# Replacements in a minibinder against a MarR-type protein

The target was an HTH marR-type domain-containing protein from Alphaproteobacteria.

Target sequence: MSSTVTEPYFNIVRLVERLHRHFLDVLRTELRHMAVEDINAVQALLLYNIGEAEVVIRDLKDRGYYHGSNVSYNIKKLTEFEYLTQERCAHDRRSIRLKLTDKGMALCNGIRDLQASLAAKIGTTPEVLKELETASQTMLKVERIWTDFIRYGREA

Starting minibinder: GRYIWKAYYLLGLDRYLDNPTPRNRKLFERFEAKVVEVLEENGLEEADEKVFKLYQEFMKALAQ

Modelled complex:
Amino acid sequence: MSSTVTEPYFNIVRLVERLHRHFLDVLRTELRHMAVEDINAVQALLLYNIGEAEVVIRDLKDRGYYHGSNVSYNIKKLTEFEYLTQERCAHDRRSIRLKLTDKGMALCNGIRDLQASLAAKIGTTPEVLKELETASQTMLKVERIWTDFIRYGREA
Amino acid sequence: GRYIWKAYYLLGLDRYLDNPTPRNRKLFERFEAKVVEVLEENGLEEADEKVFKLYQEFMKALAQ
């Protein structure tokens, strides 16, 4: 079988799938540590991604956004369990605003602290930084291709 | 702090992907472009309110 771009791409796809499952397990473990029992890891990750404004700006400009299944359902659950609230506009009965609650802020901060601790374990040398930056650039390119396919199909 | 505007963007994207007609794609692309403009011109401090209004306009347009 050819060892051109195909085999390295397939390895990336397999790794992405495996690491996503592992990361959800990391979140499940942290949720248990925090005594968070009302939402699951997917819902917690969605809330975290919503709350990380700096990352989102770069993602929108370059291609990216989190696209999980059942966004509407999961936001409903996050609201039900008071990580988010819905505020009605007094003079616009159909306008429902979302707001991140103190409970939601605490969860986002806990996940951010977890992420910082894991990042520190990867390393802090200039060589590790360069490796992470290169991997990020490659992953962003793959994500843009996949996002375009999701949004526009093969016609993208 | 933390901001909520991304929730409105993700809800809009989710709704578009539920019915990705050529018309709805054009509406979503317009919505997305306006969100990017808000973030570039106003930063995060005004994003929640402005993106909420853009989201409302987009959802109304989709319902037509």

All structures and binding effects described here were predicted by computation, not measured at the bench.

## Variant 1

The binder received p.Tyr9Asn/p.Leu13Arg/p.Phe52Leu. Tyr9 had touched target Leu60, Tyr65 and Arg151, Leu13 target Tyr65, and Phe52 target Ser95, Ile96 and Arg97. Computed binding went down sharply. No reliable pose emerged, perhaps because two separate patches lost hydrophobic surface together.

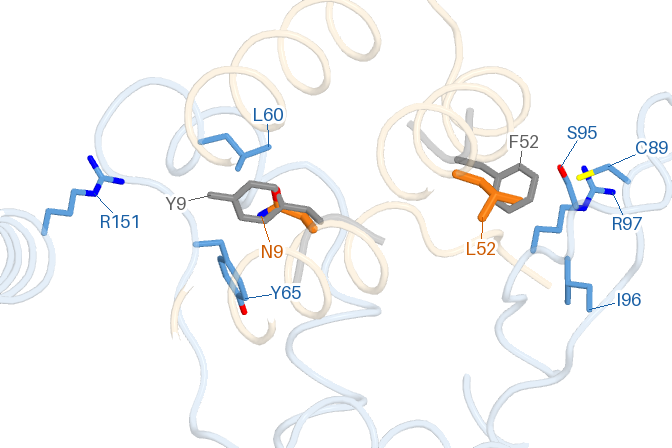
Binder p.Phe52Leu and p.Tyr9Asn near target Arg97 and Leu60, with old side chains gray, new ones orange and target residues blue. Each close-up shows one of several predicted models, with close polar atoms joined by dashes; some don't hold up in repeat predictions, and the text doesn't count them.

## Variant 2

In p.Tyr3Asn/p.Tyr9Val/p.Arg25Met, the original residues had rested against target Ala53, Leu60/Tyr65 and Tyr152, respectively. The result was a large predicted loss, with no trustworthy placement of the binder. Removing two aromatic rings may have left too little packing surface.

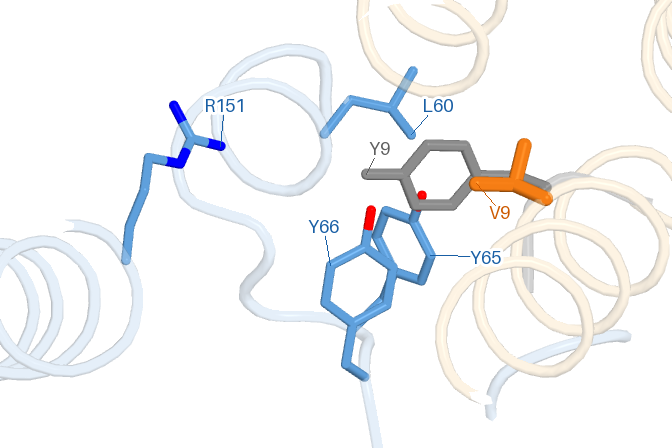
Binder p.Tyr9Val with target Leu60, Tyr65 and Arg151.

## Variant 3

Next came p.Ile4Ser/p.Lys6Glu/p.Glu29Gln. Ile4 had touched target Leu98, Lys6 had hydrogen-bonded to the target's Asn49 backbone, and Glu29 to target Tyr152. The modelled interaction got much weaker and its geometry uncertain. Glutamate cannot donate lysine's hydrogen bond to a backbone carbonyl, which offered one possible explanation.

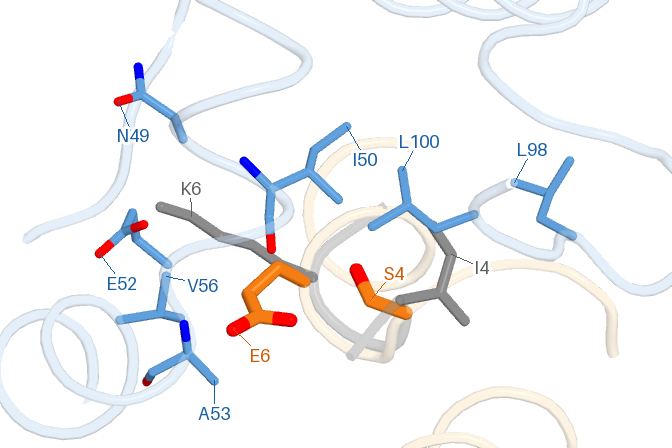
Binder p.Lys6Glu and p.Ile4Ser, overlaid on the parent pose, near target Asn49, Ile50 and Leu98.

## Variant 4

The replacements p.Glu29Lys/p.Glu32Thr/p.Phe52Arg altered two helices. Glu29 had hydrogen-bonded to target Tyr152, Glu32 had paired with target Arg151, and Phe52 had covered target residues 95–97. The set was predicted to impair binding, and no dependable pose was found. Added positive charge may have suited these arginine-bearing surfaces poorly.

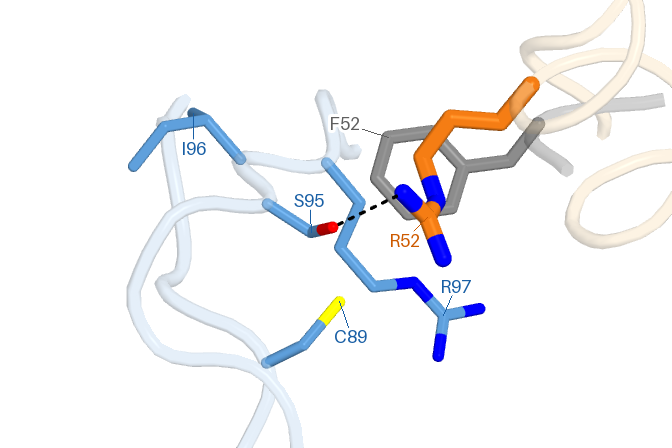
Binder p.Phe52Arg with target Ser95, Ile96 and Arg97.

## Variant 5

This variant carried p.Arg2Tyr/p.Gly12Ala/p.Phe52Met. Arg2, in the opening loop, had lain against target Leu100, Met105 and Cys108, forming a salt bridge with Glu52 but sitting near the like-charged Arg112. Gly12 had no steady contact, and Phe52 had covered target residues 95–97.

A predicted gain made this the parent sequence. Tyr2 occupied the same hydrophobic patch and hydrogen-bonded to the side chain and backbone of target Asn109, while binder Tyr3 gained a backbone hydrogen bond with target Gly51. Met52 touched only target Arg97, and Ala12 still lacked a partner. Relief of charge repulsion at position 2, or alanine's helix preference, could have helped, but neither was tested alone.

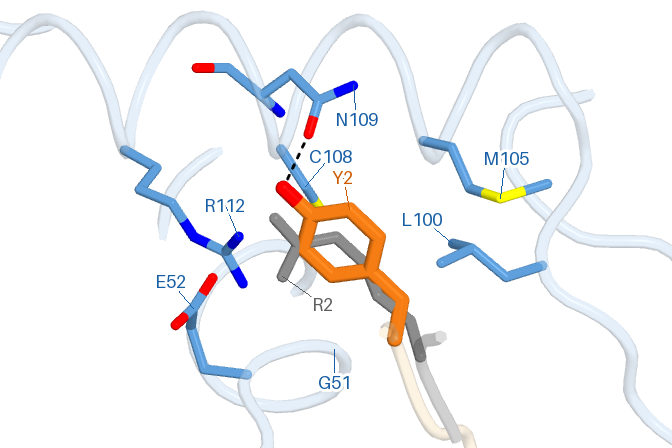
Binder p.Arg2Tyr among target Leu100, Met105, Cys108, Asn109 and Arg112.

## Variant 6

The single replacement p.Gln56Asn shortened a third-helix side chain that had touched target Ser95. Computed binding went up substantially, and this variant became the parent sequence.

Asn56 kept that contact and added a hydrogen bond to the backbone of target Ile96. Binder Tyr55 and Lys60 gained contacts with target Ile96 and Arg94, and Lys6 with the target's Glu54 backbone, although contacts with target Arg151 and Tyr152 were lost. The shorter amide probably fitted the strand's exposed backbone better, letting the helix settle against it.

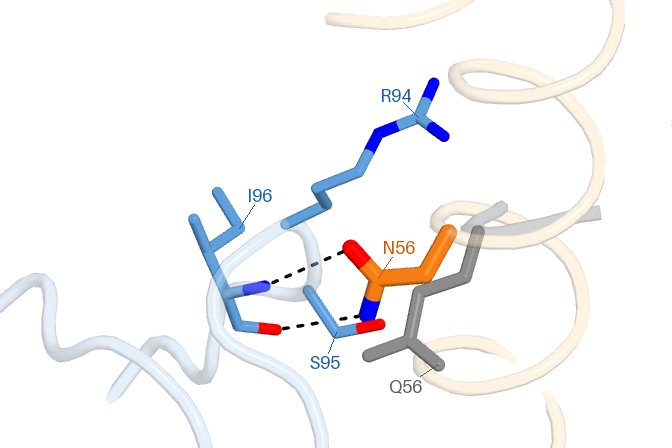
Binder p.Gln56Asn beside target Arg94, Ser95 and Ile96.

## Variant 7

The third helix received p.Glu49Asp/p.Met52Phe/p.Asn56Asp. Glu49 and Met52 had engaged target Arg97, and Asn56 the target's Ile96 backbone. The combination was predicted to destabilize the complex.

Asp49 kept the salt bridge and Phe52 packed more broadly. Asp56, however, hydrogen-bonded to target Ser95 instead of Ile96 and lay near target Asp92. The lost backbone bond and charge repulsion plausibly outweighed the extra packing.

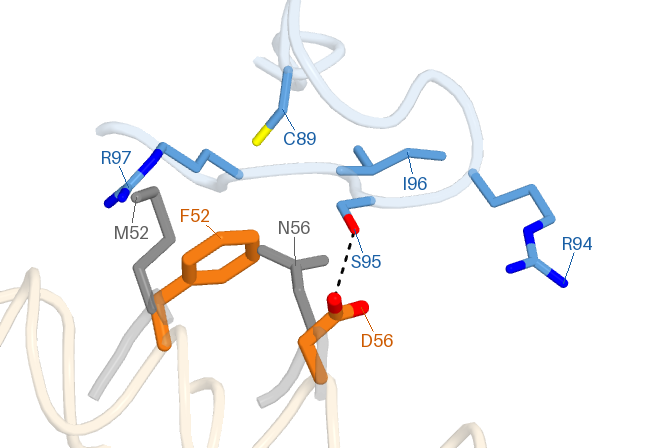
Binder p.Met52Phe and p.Asn56Asp along target Ser95, Ile96 and Arg97.

## Variant 8

With p.Ala7Arg/p.Leu11Thr/p.Asn56His, the affected contacts were Ala7 on target Ile50, Leu11 on target Ser72 and Ile75, and Asn56 on target Ser95 and Ile96. A large predicted loss followed, leaving the binding mode unresolved. Crowding at position 7 was one candidate cause.

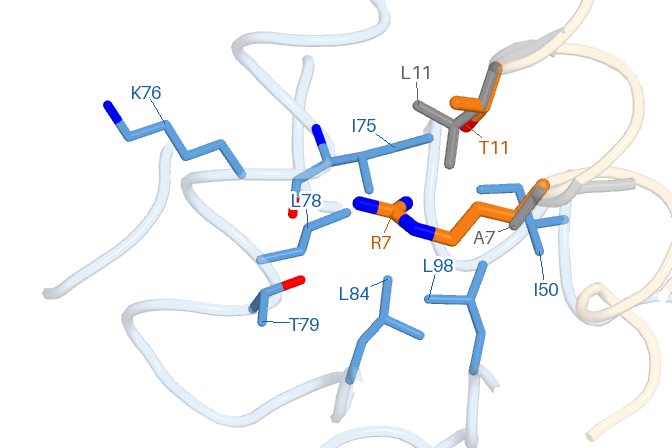
Binder p.Leu11Thr and p.Ala7Arg, overlaid on the parent pose, near target Ile50, Ile75 and Leu98.

## Variant 9

The next set was p.Lys6Glu/p.Ala7Val/p.Glu32Gly. Lys6 had hydrogen-bonded to the target backbone at Asn49, Glu52 and Glu54, Ala7 had touched target Ile50, and Glu32 no longer had a steady partner. Computed binding fell steeply, without a credible pose. Charge reversal beside an acidic loop seemed unfavorable, and valine and glycine may also have weakened their helices.

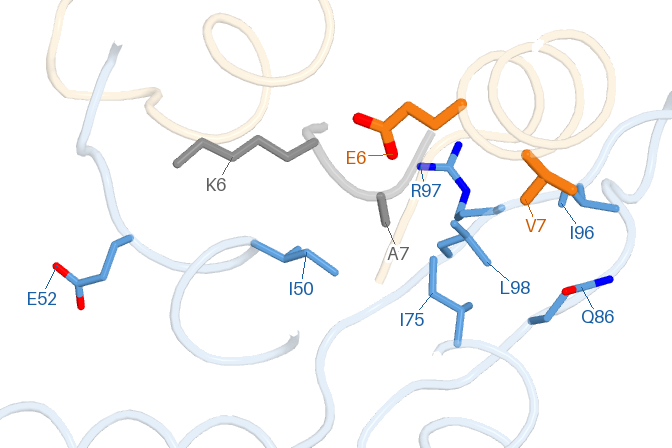
Binder p.Lys6Glu and p.Ala7Val, overlaid on the parent pose, near target Ile50 and Glu52.

## Variant 10

Here p.Ala7Arg stood alone, replacing the first-helix methyl group that met target Ile50. It was predicted to impair binding severely, and the binder could not be placed reliably. This hydrophobic site probably had neither room for arginine nor a partner for its charge.

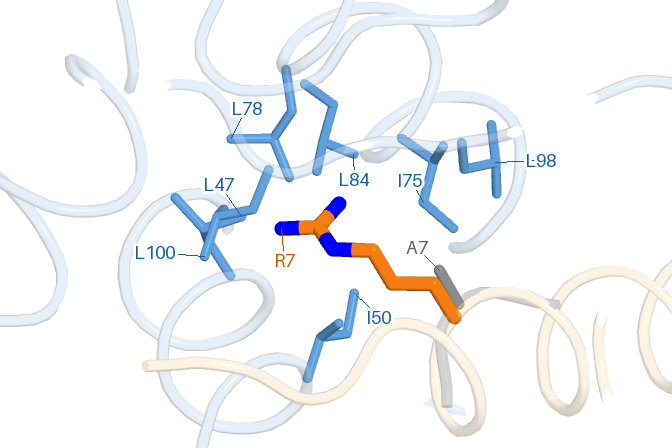
Binder p.Ala7Arg, overlaid on the parent pose, among target Leu47, Ile50, Ile75 and Leu98.

## Variant 11

In p.Lys6Tyr, a ring replaced the amine that had bonded to the target backbone at Asn49, Glu52 and Glu54. The modelled interaction became far weaker.

Tyr6 touched target Ile50 and Val56 but made none of those bonds. The pose shifted, and binder Tyr3 lost its hold on target Gly51 and Ala53. Lysine had apparently helped position the binder against this loop.

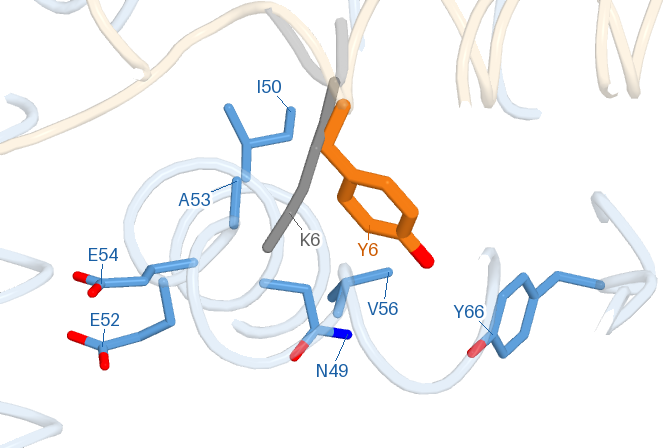
Binder p.Lys6Tyr near target Asn49, Ile50, Glu52, Glu54 and Val56.

## Variant 12

The same replacement returned in p.Lys6Tyr/p.Tyr9Trp/p.Leu17Ser. Besides Lys6's backbone bonds, the parent had Tyr9 on target Leu60 and Leu17 on target His67. Computed binding was essentially unchanged, and the parent sequence was retained.

Tyr6 lay against target Asn49, Ile50 and Val55, Trp9 kept the Leu60 contact, and Ser17 had no steady partner. Something evidently offset the cost of Tyr6, possibly the larger ring at position 9, but the contacts did not establish what.

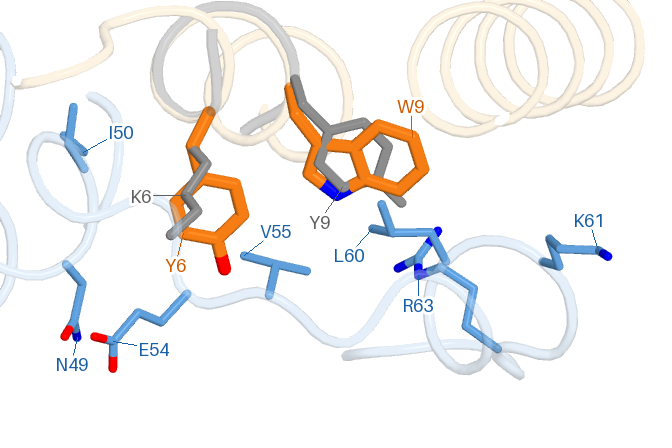
Binder p.Lys6Tyr and p.Tyr9Trp with target Ile50, Val55 and Leu60.

## Variant 13

The binder then took p.Tyr3Leu/p.Leu13Arg/p.Leu17Met. Tyr3 had engaged target Gly51 and Ala53, and both leucines had touched target His67. The predicted loss was large.

Leu3 made no lasting contact, while Arg13 and Met17 met target Tyr66 and Ile150. Binder Tyr2 also lost contacts with target Gly51, Cys108 and the Asn109 backbone, suggesting that the opening loop had loosened.

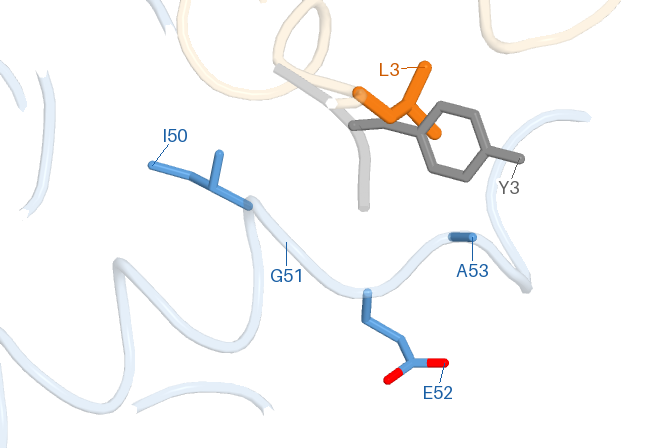
Binder p.Tyr3Leu beside target Gly51, Glu52 and Ala53.

## Variant 14

In p.Tyr3Trp/p.Glu32Gly/p.Tyr55Trp, the tyrosines had touched target Gly51/Ala53 and Ile96, respectively, while Glu32 had no regular contact. These changes were predicted to destabilize the complex greatly. No convincing pose remained, so oversized rings and a glycine-weakened helix were only possible causes.

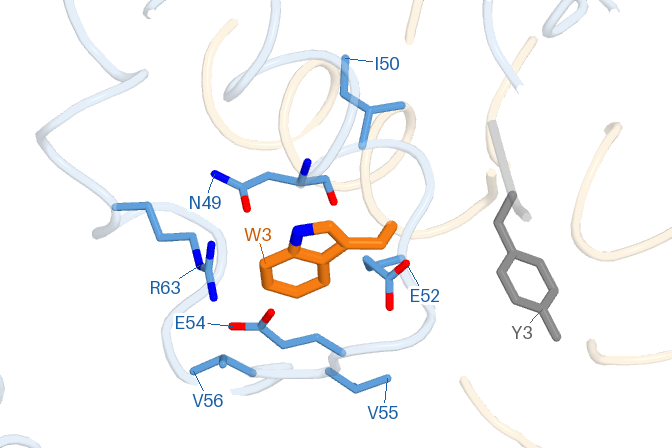
Binder p.Tyr3Trp, overlaid on the parent pose, near target Ile50, Glu52 and Glu54.

## Variant 15

The lone replacement p.Tyr9Gln removed the ring resting on target Leu60. Computed binding dropped markedly.

Gln9 only grazed target Arg63, and binder Lys6 lost its bonds to the target backbone at Asn49 and Glu52. A large ring on Leu60 therefore seemed to steady the first helix, consistent with the earlier asparagine, valine and tryptophan variants.

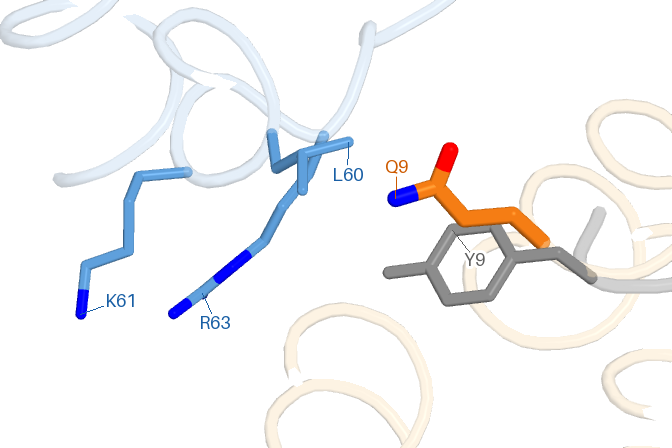
Binder p.Tyr9Gln with target Leu60, Lys61 and Arg63.

## Variant 16

This variant combined p.Leu11Phe/p.Glu49Asp/p.Lys60Glu. Leu11 had touched target Ser72 and Ile75, Glu49 had paired with target Arg97, and Lys60 had engaged target Asp92, Arg94 and Ser95. The modelled interaction weakened greatly.

Phe11 met target Ile75 and Leu98, Asp49 kept its salt bridge, and Glu60 paired with target Arg94. Binder Tyr55 left target Ile96. Lysine's lost interactions may have mattered, but the contacts did not clearly explain so large a change.

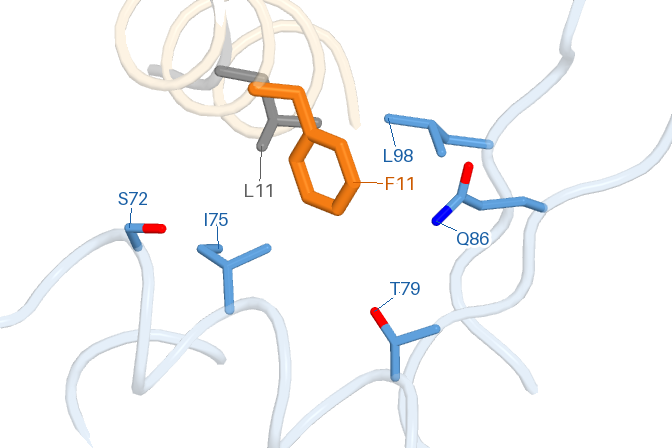
Binder p.Leu11Phe among target Ser72, Ile75 and Leu98.

## Variant 17

The replacements p.Ala7His/p.Tyr55Ile/p.Lys60Arg changed residues that had met target Ile50, Ile96 and the Asp92–Ser95 loop, respectively. They were predicted to impair binding heavily, and the pose was indeterminate. Histidine may have overfilled position 7, as suspected for arginine and valine.

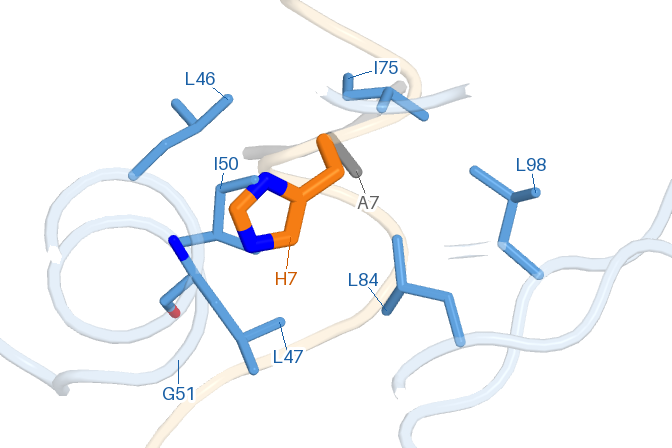
Binder p.Ala7His, overlaid on the parent pose, among target Leu47, Ile50 and Leu98.

## Variant 18

In p.Lys6Arg/p.Leu17Glu/p.Asn56Val, Lys6 and Asn56 had both bonded to the target backbone, and Leu17 had touched target His67. A large predicted loss resulted.

Of lysine's backbone partners, Arg6 kept only target Asn49. Glu17 brushed target Tyr65, and Val56 touched target Ser95 without bonding to Ile96. Binder Met52 and Tyr55 also lost their contacts, suggesting weaker anchoring at both sites.

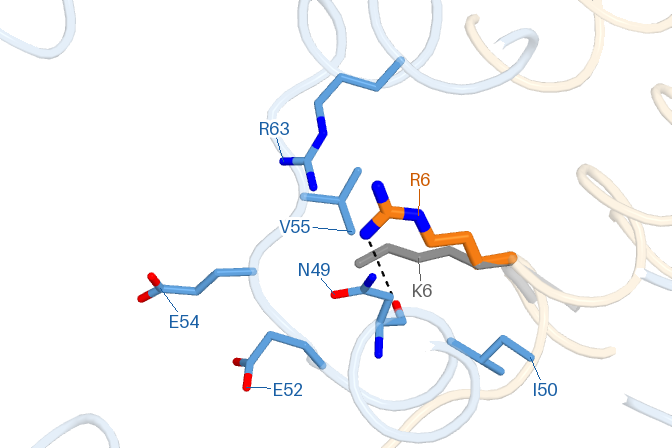
Binder p.Lys6Arg with target Asn49, Glu52 and Glu54.

## Variant 19

On its own, p.Lys6Arg preserved the charge of the residue bonded to target Asn49, Glu52 and Glu54. Computed binding went down.

Arg6 still touched target Ile50 but exchanged the backbone bonds for a salt bridge with target Asp59. Positive charge alone appeared insufficient, and lysine's compact amine probably fitted the loop's carbonyls better.

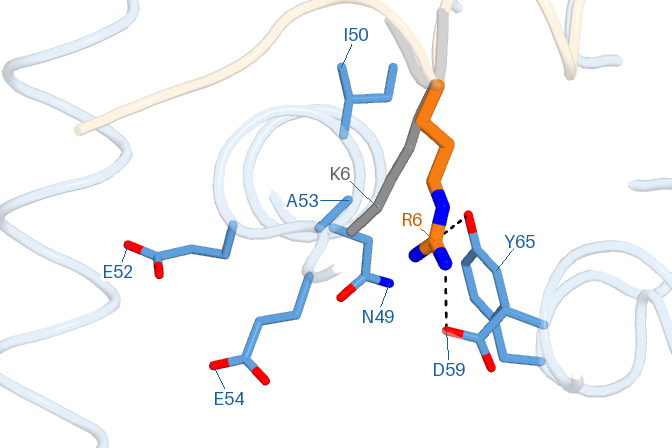
Binder p.Lys6Arg near target Asn49, Ile50 and Asp59.

## The resulting design

The best design was variant 6, carrying p.Arg2Tyr/p.Gly12Ala/p.Phe52Met/p.Gln56Asn. Its predicted binding was far stronger than that of the starting binder, with a confidently modelled interface.

Final sequence: GYYIWKAYYLLALDRYLDNPTPRNRKLFERFEAKVVEVLEENGLEEADEKVMKLYNEFMKALAQ

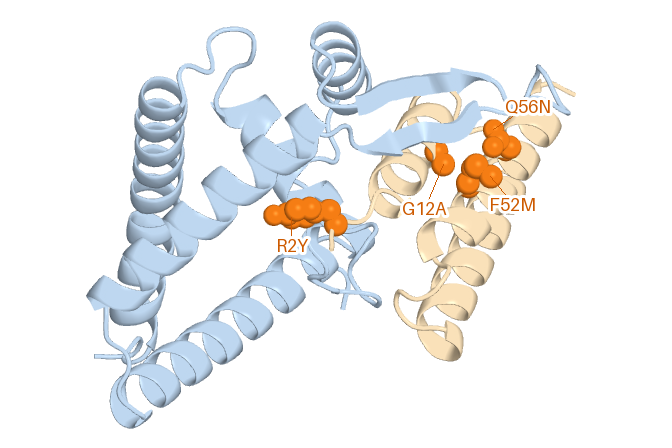
The final complex, with the target pale blue, the binder pale orange and side chains differing from the start as orange spheres.

## What the predictions favored

At the binder's first helix, the predictions favored lysine at position 6 for the target backbone around Asn49–Glu54, a small residue at 7 against target Ile50, and an aromatic ring at 9 on target Leu60. At the third helix, they favored asparagine at 56, whose neutral amide reached the target's Ile96 backbone. Single replacements informed all four preferences.

Support was less direct for binder Tyr2 on the target's Leu100/Met105/Cys108 patch, Tyr3 beside target Gly51 and Ala53, and Leu11 on target Ile75. The same applied to binder Glu49 and Met52 at target Arg97, Tyr55 on target Ile96, and Lys60 near target Asp92.

The predictions argued against bulk at binder position 7, smaller or polar non-aromatic residues at 9 and, more tentatively, negative charge at 6, 56 or 60. Even conservative replacements were costly in the models when they gave up hydrogen bonds to the target backbone.